Q: What is the target?

A: It is the very short patch repair endonuclease of Pseudomonadota, an enzyme that nicks DNA at T:G mismatches.

Q: I have its sequence and that of a starting nanobody.

Target: MTDVHSKPVRRKNMKAVRAKNTKPELLVRKLLHGAGYRYRLHVKNLPGTPDIVLPKYKVVIFVHGCFWHMHDCALFRLPATRTDWWRQKLTENRLRSEAAEDFLRELGWRVVIVWECSLKGQAKLEPGDVLDKFTSWLSGSTSFLEIPESKFSSLI

Nanobody: QVQLVETGGGLVQAGGSLRLSCAASGSTSLIDYMGWFRQAPGKEREFVATISWSDGRTYYADSVKGRFTISRDNGKNMVYLQMHSLKPEDTAIYYCAALARRGPGSTGFEWYWGQGTQVTVSS

Structure prediction before any mutation:
């Protein structure tokens, strides 16, 4: 029966949906607060419900979990069980997030992605380096930033 | 590919109402957002309203909140913009727009645009 098969998946999906105020999010907030930035949290009237919004600069920040968004990094590995189901689920989530990000840019917002792997794990950056990358980018004019920088961006 | 066809534009006096319609055809299952932008003469195209295909949430420009309502027709891939309390500042070409994935599982998105329909609000 579908009920037994779906129960563990529903609990995991519910935890993913309720993944607000994560440890990476709290770290980014602390960095911004310590640098004197004013921000608002989880604004629902914007596409994708950005984790952090800096209205003064028209900037939104998403603090993305690397598993849930299929980030090409050491923190993501496709599950070995029900692999096709997970691939479809995670792919849909990634695409929905990217659509919201593109829409926000069309609305004139500058979009920042801070990946979980920049904040924890073997490849983490020093918190000051994360803040420096953000602050340096903020002074420029481009509309999109990833921390760490995308592999495809560096190949171009 | 997504094709968009608008109807419902016209001339209306200030304080009046109009309803715009947009029909989507083609790869409509790949749409993530659909709605309306507008462009007045000599100005850049600006956002008006959209509706999210996945959860039905609506988004409005501040200049139209409370006066315009976007809605969706389930099963017909139709989007409507009900405009009330129209002002001369609302005069513009209104474009239906959709943000859609290029294909199933694709990482690429594209904005698709209709031909536009003129809305003119006389004082």

Where is the site?

A: Numbering each chain sequentially, without an antibody scheme, it covers a helical stretch of the target from E92 to L107 and a loop from K44 to T49. All structures and binding outcomes here come from computation, not experiment.

Q: With the starting nanobody as the current lead, what does L99→F in CDR3 do?

A: Predicted affinity is much lower. The binder's L99 rests against the target's A99, and the mutant has no reliable docked structure. A ring may be too bulky there.

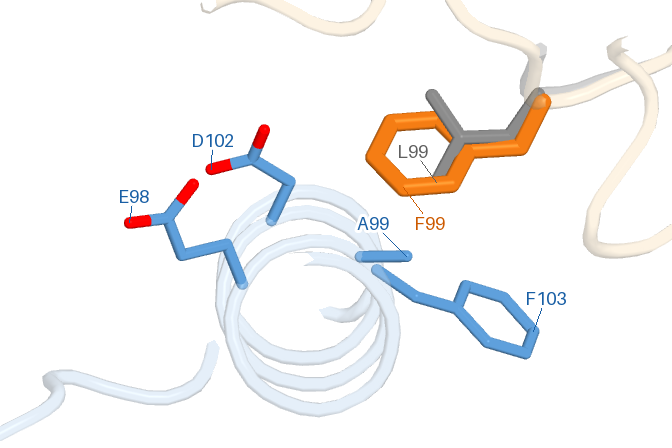
L99→F is overlaid on the lead's pose near target E98, A99, D102 and F103, with the old side chain gray, the new orange and the target's residues blue. The close-ups each come from a single predicted structure, whose polar contacts are dashed; a bond that most other predictions lack is treated as absent in the text.

Q: What about Y33→F + R101→H?

A: The mutant underperforms badly in silico. In the lead, Y33 of CDR1 touches target P47, A99, A100 and F103, while R101 of CDR3 lies against target L95. The binding mode becomes uncertain, and either the missing hydroxyl or the shorter histidine could be responsible.

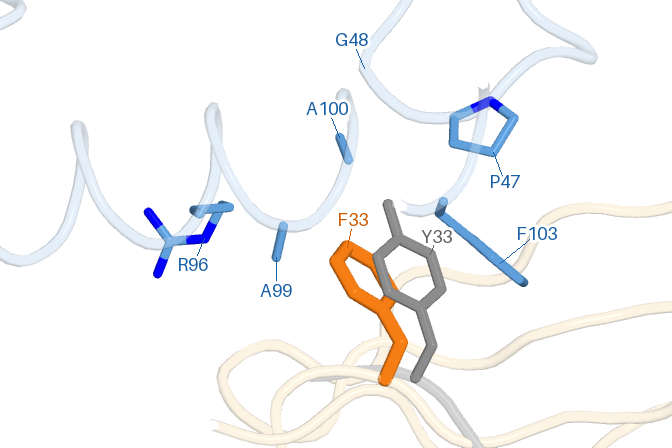
Y33→F is shown with target P47, A99, A100 and F103.

Q: And Y33→F + F109→Y?

A: Predicted affinity is far lower. The binder's F109, in CDR3, covers target L95, E98 and A99. In effect a hydroxyl moves between two contact rings, and no dependable complex emerges. Y33→F is common to this mutant and the previous one, but is not isolated.

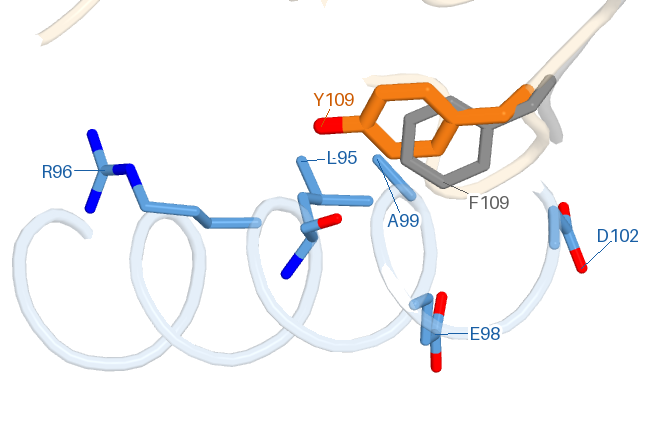
F109→Y is overlaid on the lead's pose beside target L95, E98 and A99.

Q: How does L99→F + F109→L fare?

A: It underperforms by a wide margin in silico. Exchanging these side chains, both neighbors of target A99, preserves composition but leaves the docking unresolved. L99→F has that effect alone, so little can be inferred about F109→L.

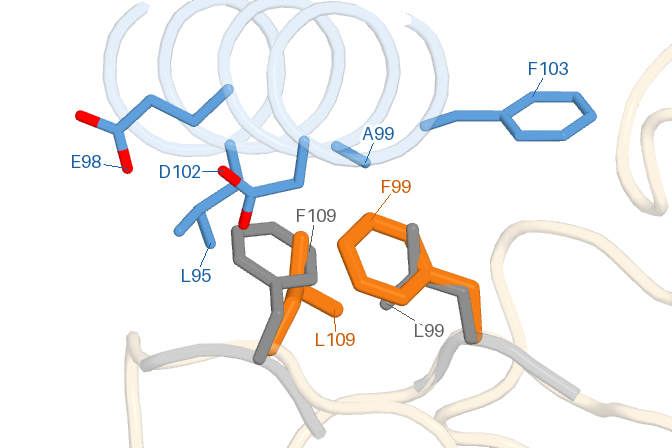
L99→F + F109→L is overlaid on the lead's pose near target L95, A99 and F103.

Q: What happens with S52→D + P104→R?

A: Predicted affinity is much higher, and this mutant becomes the current lead. S52 in CDR2 has no consistent contact, whereas aspartate forms a salt bridge with target R96. The binder's R101 also gains one with target E92. Position 104 in CDR3 makes no lasting contact as either residue. Charge pairing plausibly explains the gain, though R104 could help indirectly through loop shape.

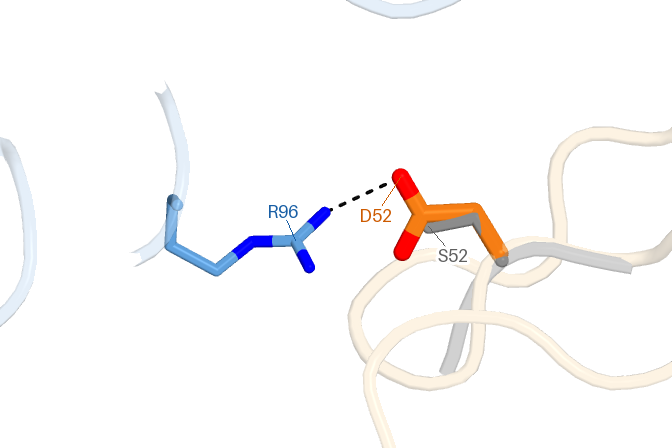
S52→D is shown with target R96.

Q: From that lead, what does D52→F do?

A: Predicted affinity is far lower. Phenylalanine cannot replace the salt bridge to target R96, and the nanobody has no clear placement. A large ring with no polar group probably suits this spot poorly.

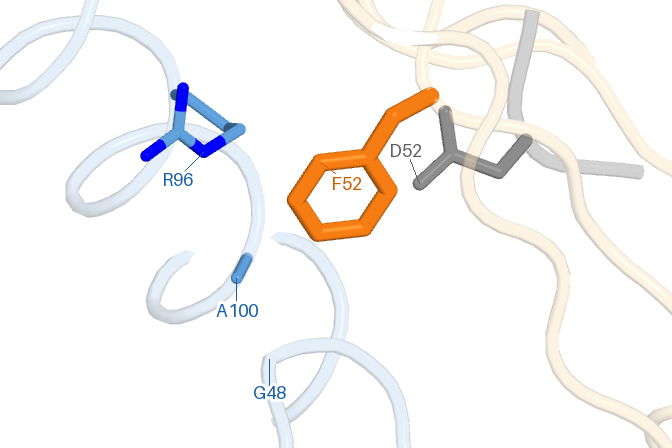
D52→F is shown with target G48, R96 and A100.

Q: And Y33→H + D52→W?

A: In silico, the pair underperforms severely. It removes the acid facing target R96 and puts a smaller, more polar ring where Y33 meets target A99, A100 and F103. Without a trustworthy structure, the two effects cannot be separated.

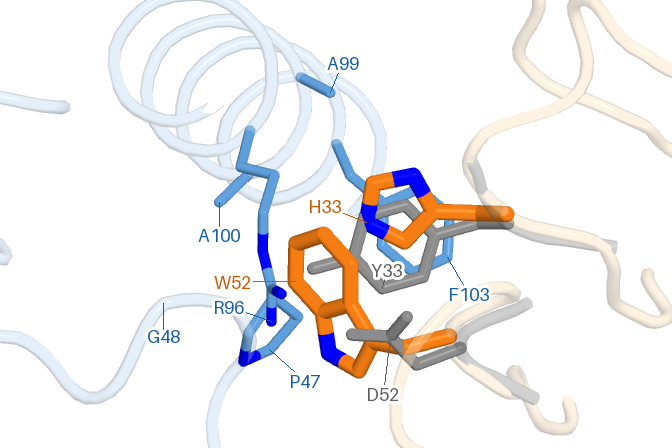
Y33→H + D52→W is shown with target P47, R96, A100 and F103.

Q: What about Y59→G + F109→I?

A: Predicted affinity is much lower, with no settled binding mode. Y59 in CDR2 lies along target N45, L46 and P47, which glycine has no side chain to cover. Isoleucine also offers target L95, E98 and A99 less surface than F109 does. Both losses may matter.

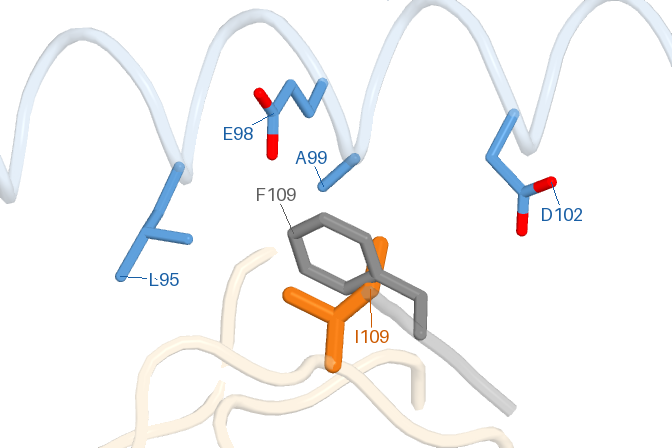
F109→I is shown with target L95, E98 and A99.

Q: How does T50→F + D52→Y compare?

A: It underperforms in silico. F50 in CDR2 touches target F103, as threonine does. Y52 leans against target R96 and hydrogen-bonds to it, so a ring can fit here, but the salt bridge is gone. The binder also loses hydrogen bonds from S54 to target R96 and from R57 to target T49, plus R101's contact with target L95.

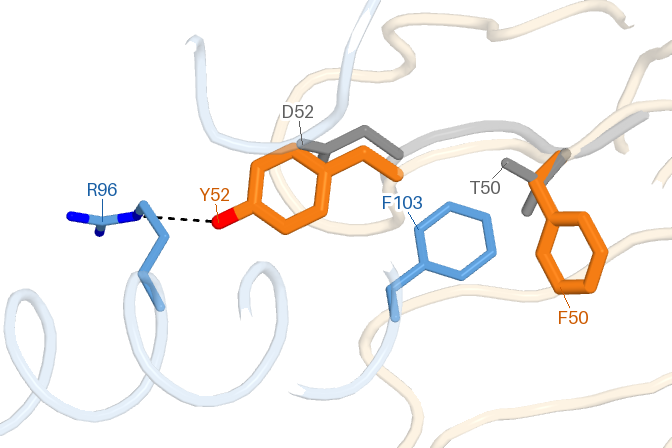
T50→F + D52→Y is shown with target R96 and F103.

Q: What does Y33→I do?

A: Predicted affinity is far lower. Tyrosine spans the target's loop at P47 and its helix at A99, A100 and F103, while isoleucine yields no convincing complex. Hydrophobicity alone seems insufficient, and tyrosine's shape and hydroxyl may both count.

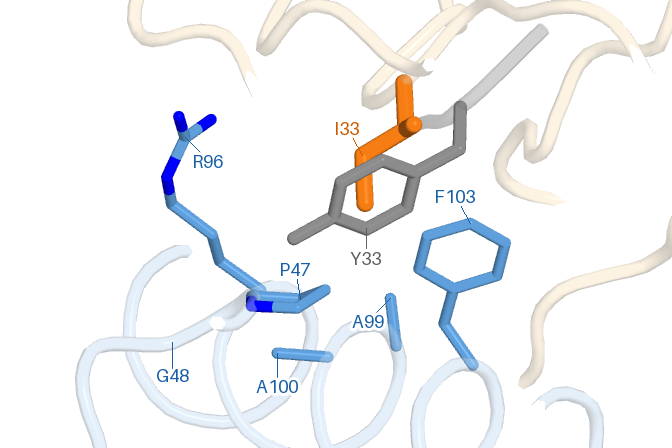
Y33→I is shown with target P47, A99, A100 and F103.

Q: And L99→V + R101→G?

A: This mutant underperforms heavily in silico and cannot be placed reliably. In the current lead, L99 touches target A99 and F103, and R101 pairs with target E92 while lying against L95. Valine has less reach, and glycine gives up the side chain and may loosen CDR3.

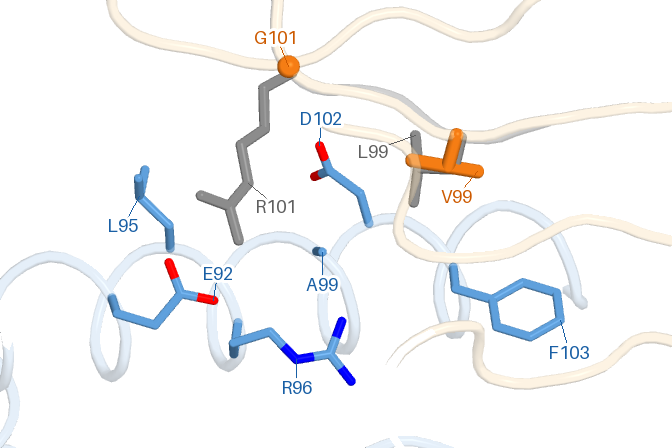
L99→V + R101→G is overlaid on the lead's pose near target E92, L95, A99 and F103.

Q: What comes of F109→K?

A: Predicted affinity is much lower. Lysine still touches target E98 and A99 and makes a salt bridge with E98, but no longer reaches L95. The binder's D52 also loses its bridge to target R96. The new charge pair apparently cannot make up for these losses.

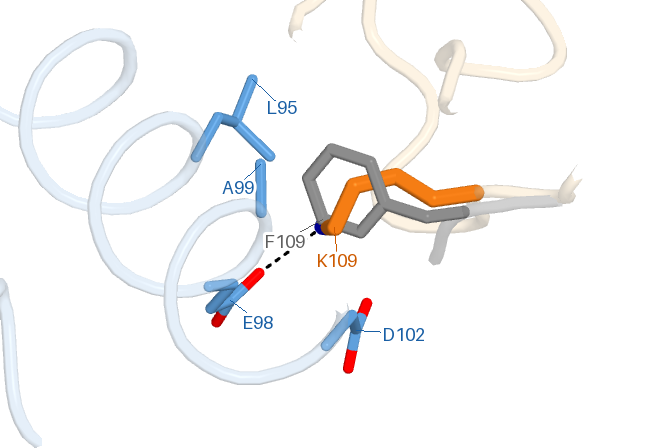
F109→K is shown with target L95, E98, A99 and D102.

Q: What about D32→K + R57→Q?

A: It underperforms in silico. In the lead, D32 of CDR1 forms a salt bridge with target R96, whereas lysine keeps only the contact with target A99. Glutamine in CDR2 drops R57's hydrogen bonds to target T49 and the K44 backbone. The binder's Y59 gains target F103, but Y33 loses P47, and D52 and S54 lose their bonds to R96. Repulsion between lysine and R96 may contribute.

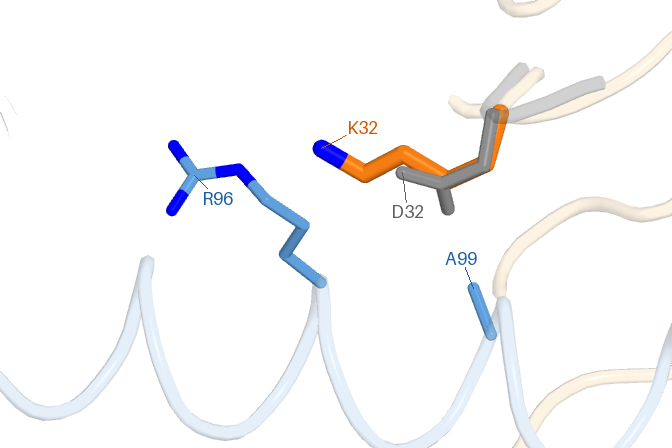
D32→K is shown with target R96 and A99.

Q: How does Y59→F + F109→W do?

A: Predicted affinity is far lower. Both new rings touch the same target residues as before: N45, L46 and P47 for F59, and L95, E98 and A99 for W109. The binder's R101 loses its salt bridge to target E92, but the contacts hardly explain so large a drop.

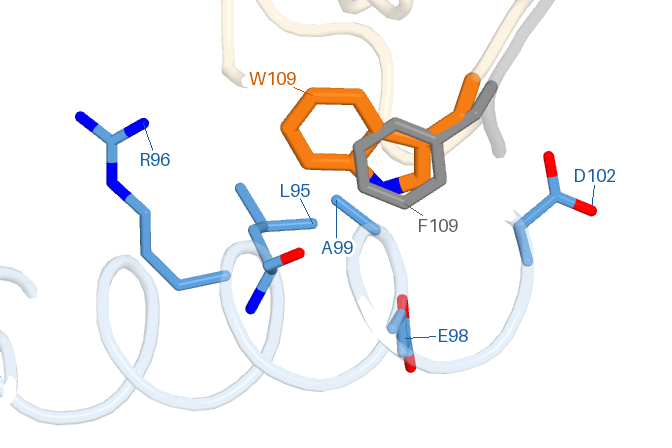
F109→W is shown with target L95, E98 and A99.

Q: And D32→Y?

A: It outperforms the current lead in silico and replaces it. Aspartate pairs with target R96 and touches A99. Tyrosine gives up that salt bridge but lies across target E92, L95, R96 and A99, with a hydrogen bond to E92. The binder's R101 loses its bridge to E92, so the broader coverage seems to outweigh two charge pairs.

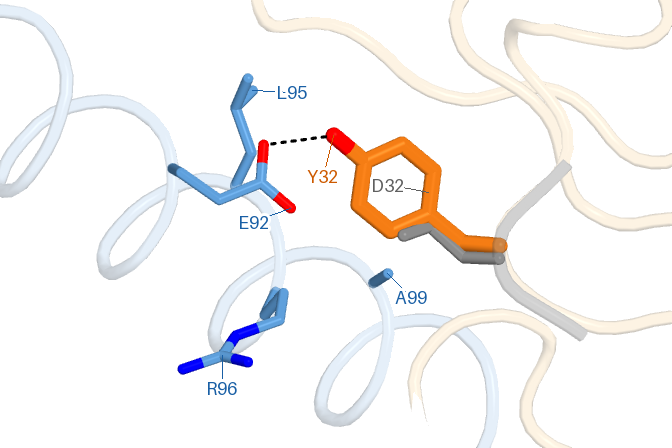
D32→Y is shown with target E92, L95, R96 and A99.

Q: What does Y32→L then do?

A: Predicted affinity is much lower. Leucine only grazes target A99, losing tyrosine's hydrogen bond and its spread over E92, L95 and R96. This suggests that the position benefits from a long ring with a polar tip.

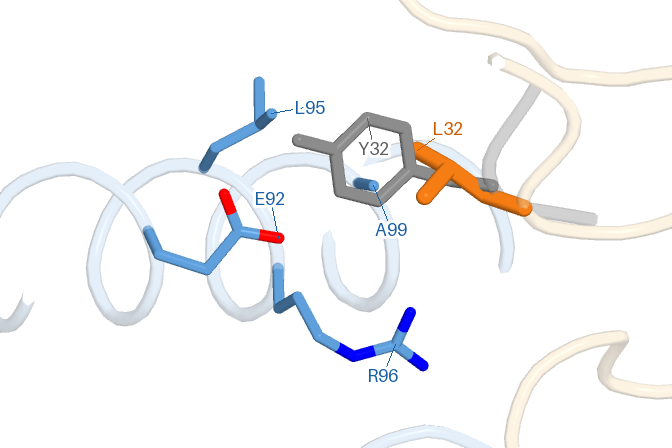
Y32→L is shown with target E92, L95, R96 and A99.

Q: What about T107→W + F109→K?

A: The mutant underperforms in silico. T107 in CDR3 just brushes target E98, while tryptophan reaches target M70, T91, R94 and L95. K109 forms salt bridges with target E98 and D102 but leaves L95, and the binder's L99 loses target F103. Tryptophan may partly offset the missing phenylalanine, but the lead differs from that of the single F109→K mutant, so this is uncertain.

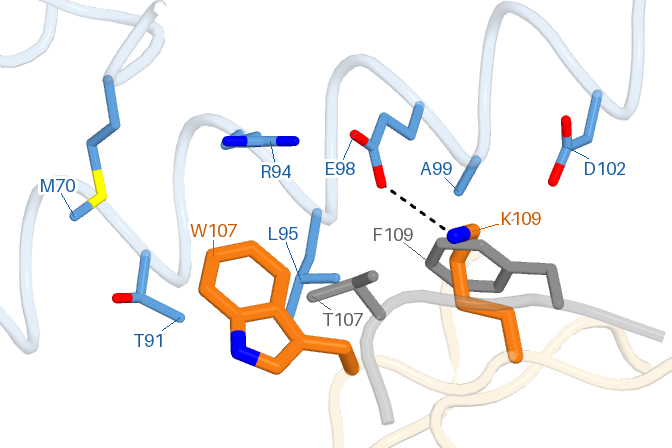
T107→W + F109→K is shown with target M70, T91, R94, L95, E98 and D102.

Q: Which design is best overall?

A: The one carrying D32→Y + S52→D + P104→R. Its predicted affinity is far higher than the starting nanobody's, and its interface is modelled with confidence.

Final sequence: QVQLVETGGGLVQAGGSLRLSCAASGSTSLIYYMGWFRQAPGKEREFVATIDWSDGRTYYADSVKGRFTISRDNGKNMVYLQMHSLKPEDTAIYYCAALARRGRGSTGFEWYWGQGTQVTVSS

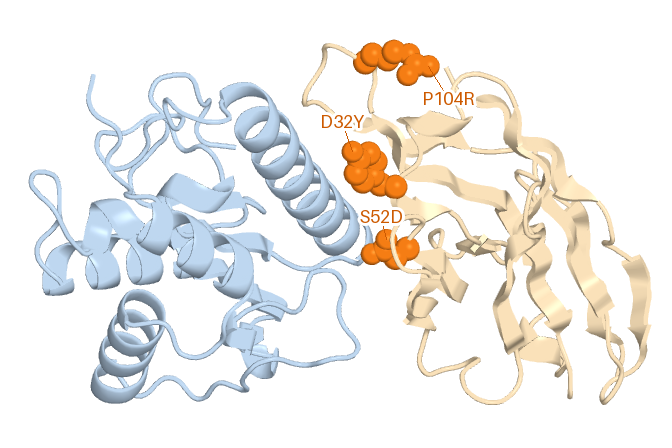
The final complex has the target in pale blue, the binder in pale orange and the side chains that differ from the start as orange spheres.

Q: So what does this target want from a binder?

A: The predictions favor close-fitting, mostly aromatic coverage of the target's helix around L95, A99 and F103. On the binder, that means tyrosines at 32 and 33, leucine at 99 and phenylalanine at 109, with Y32 also hydrogen-bonding to target E92. Y59 covers the target's loop and R101 meets L95. F37, F47 and W111 touch the F103 to L107 end of the helix, though their importance is untested. Aspartate is favored at 52, near target R96, with its benefit seen only alongside R104.

The predictions disfavor aliphatic replacements for Y32 or Y33, phenylalanine at 99, aromatics at 52, and trading F109's ring for a salt bridge.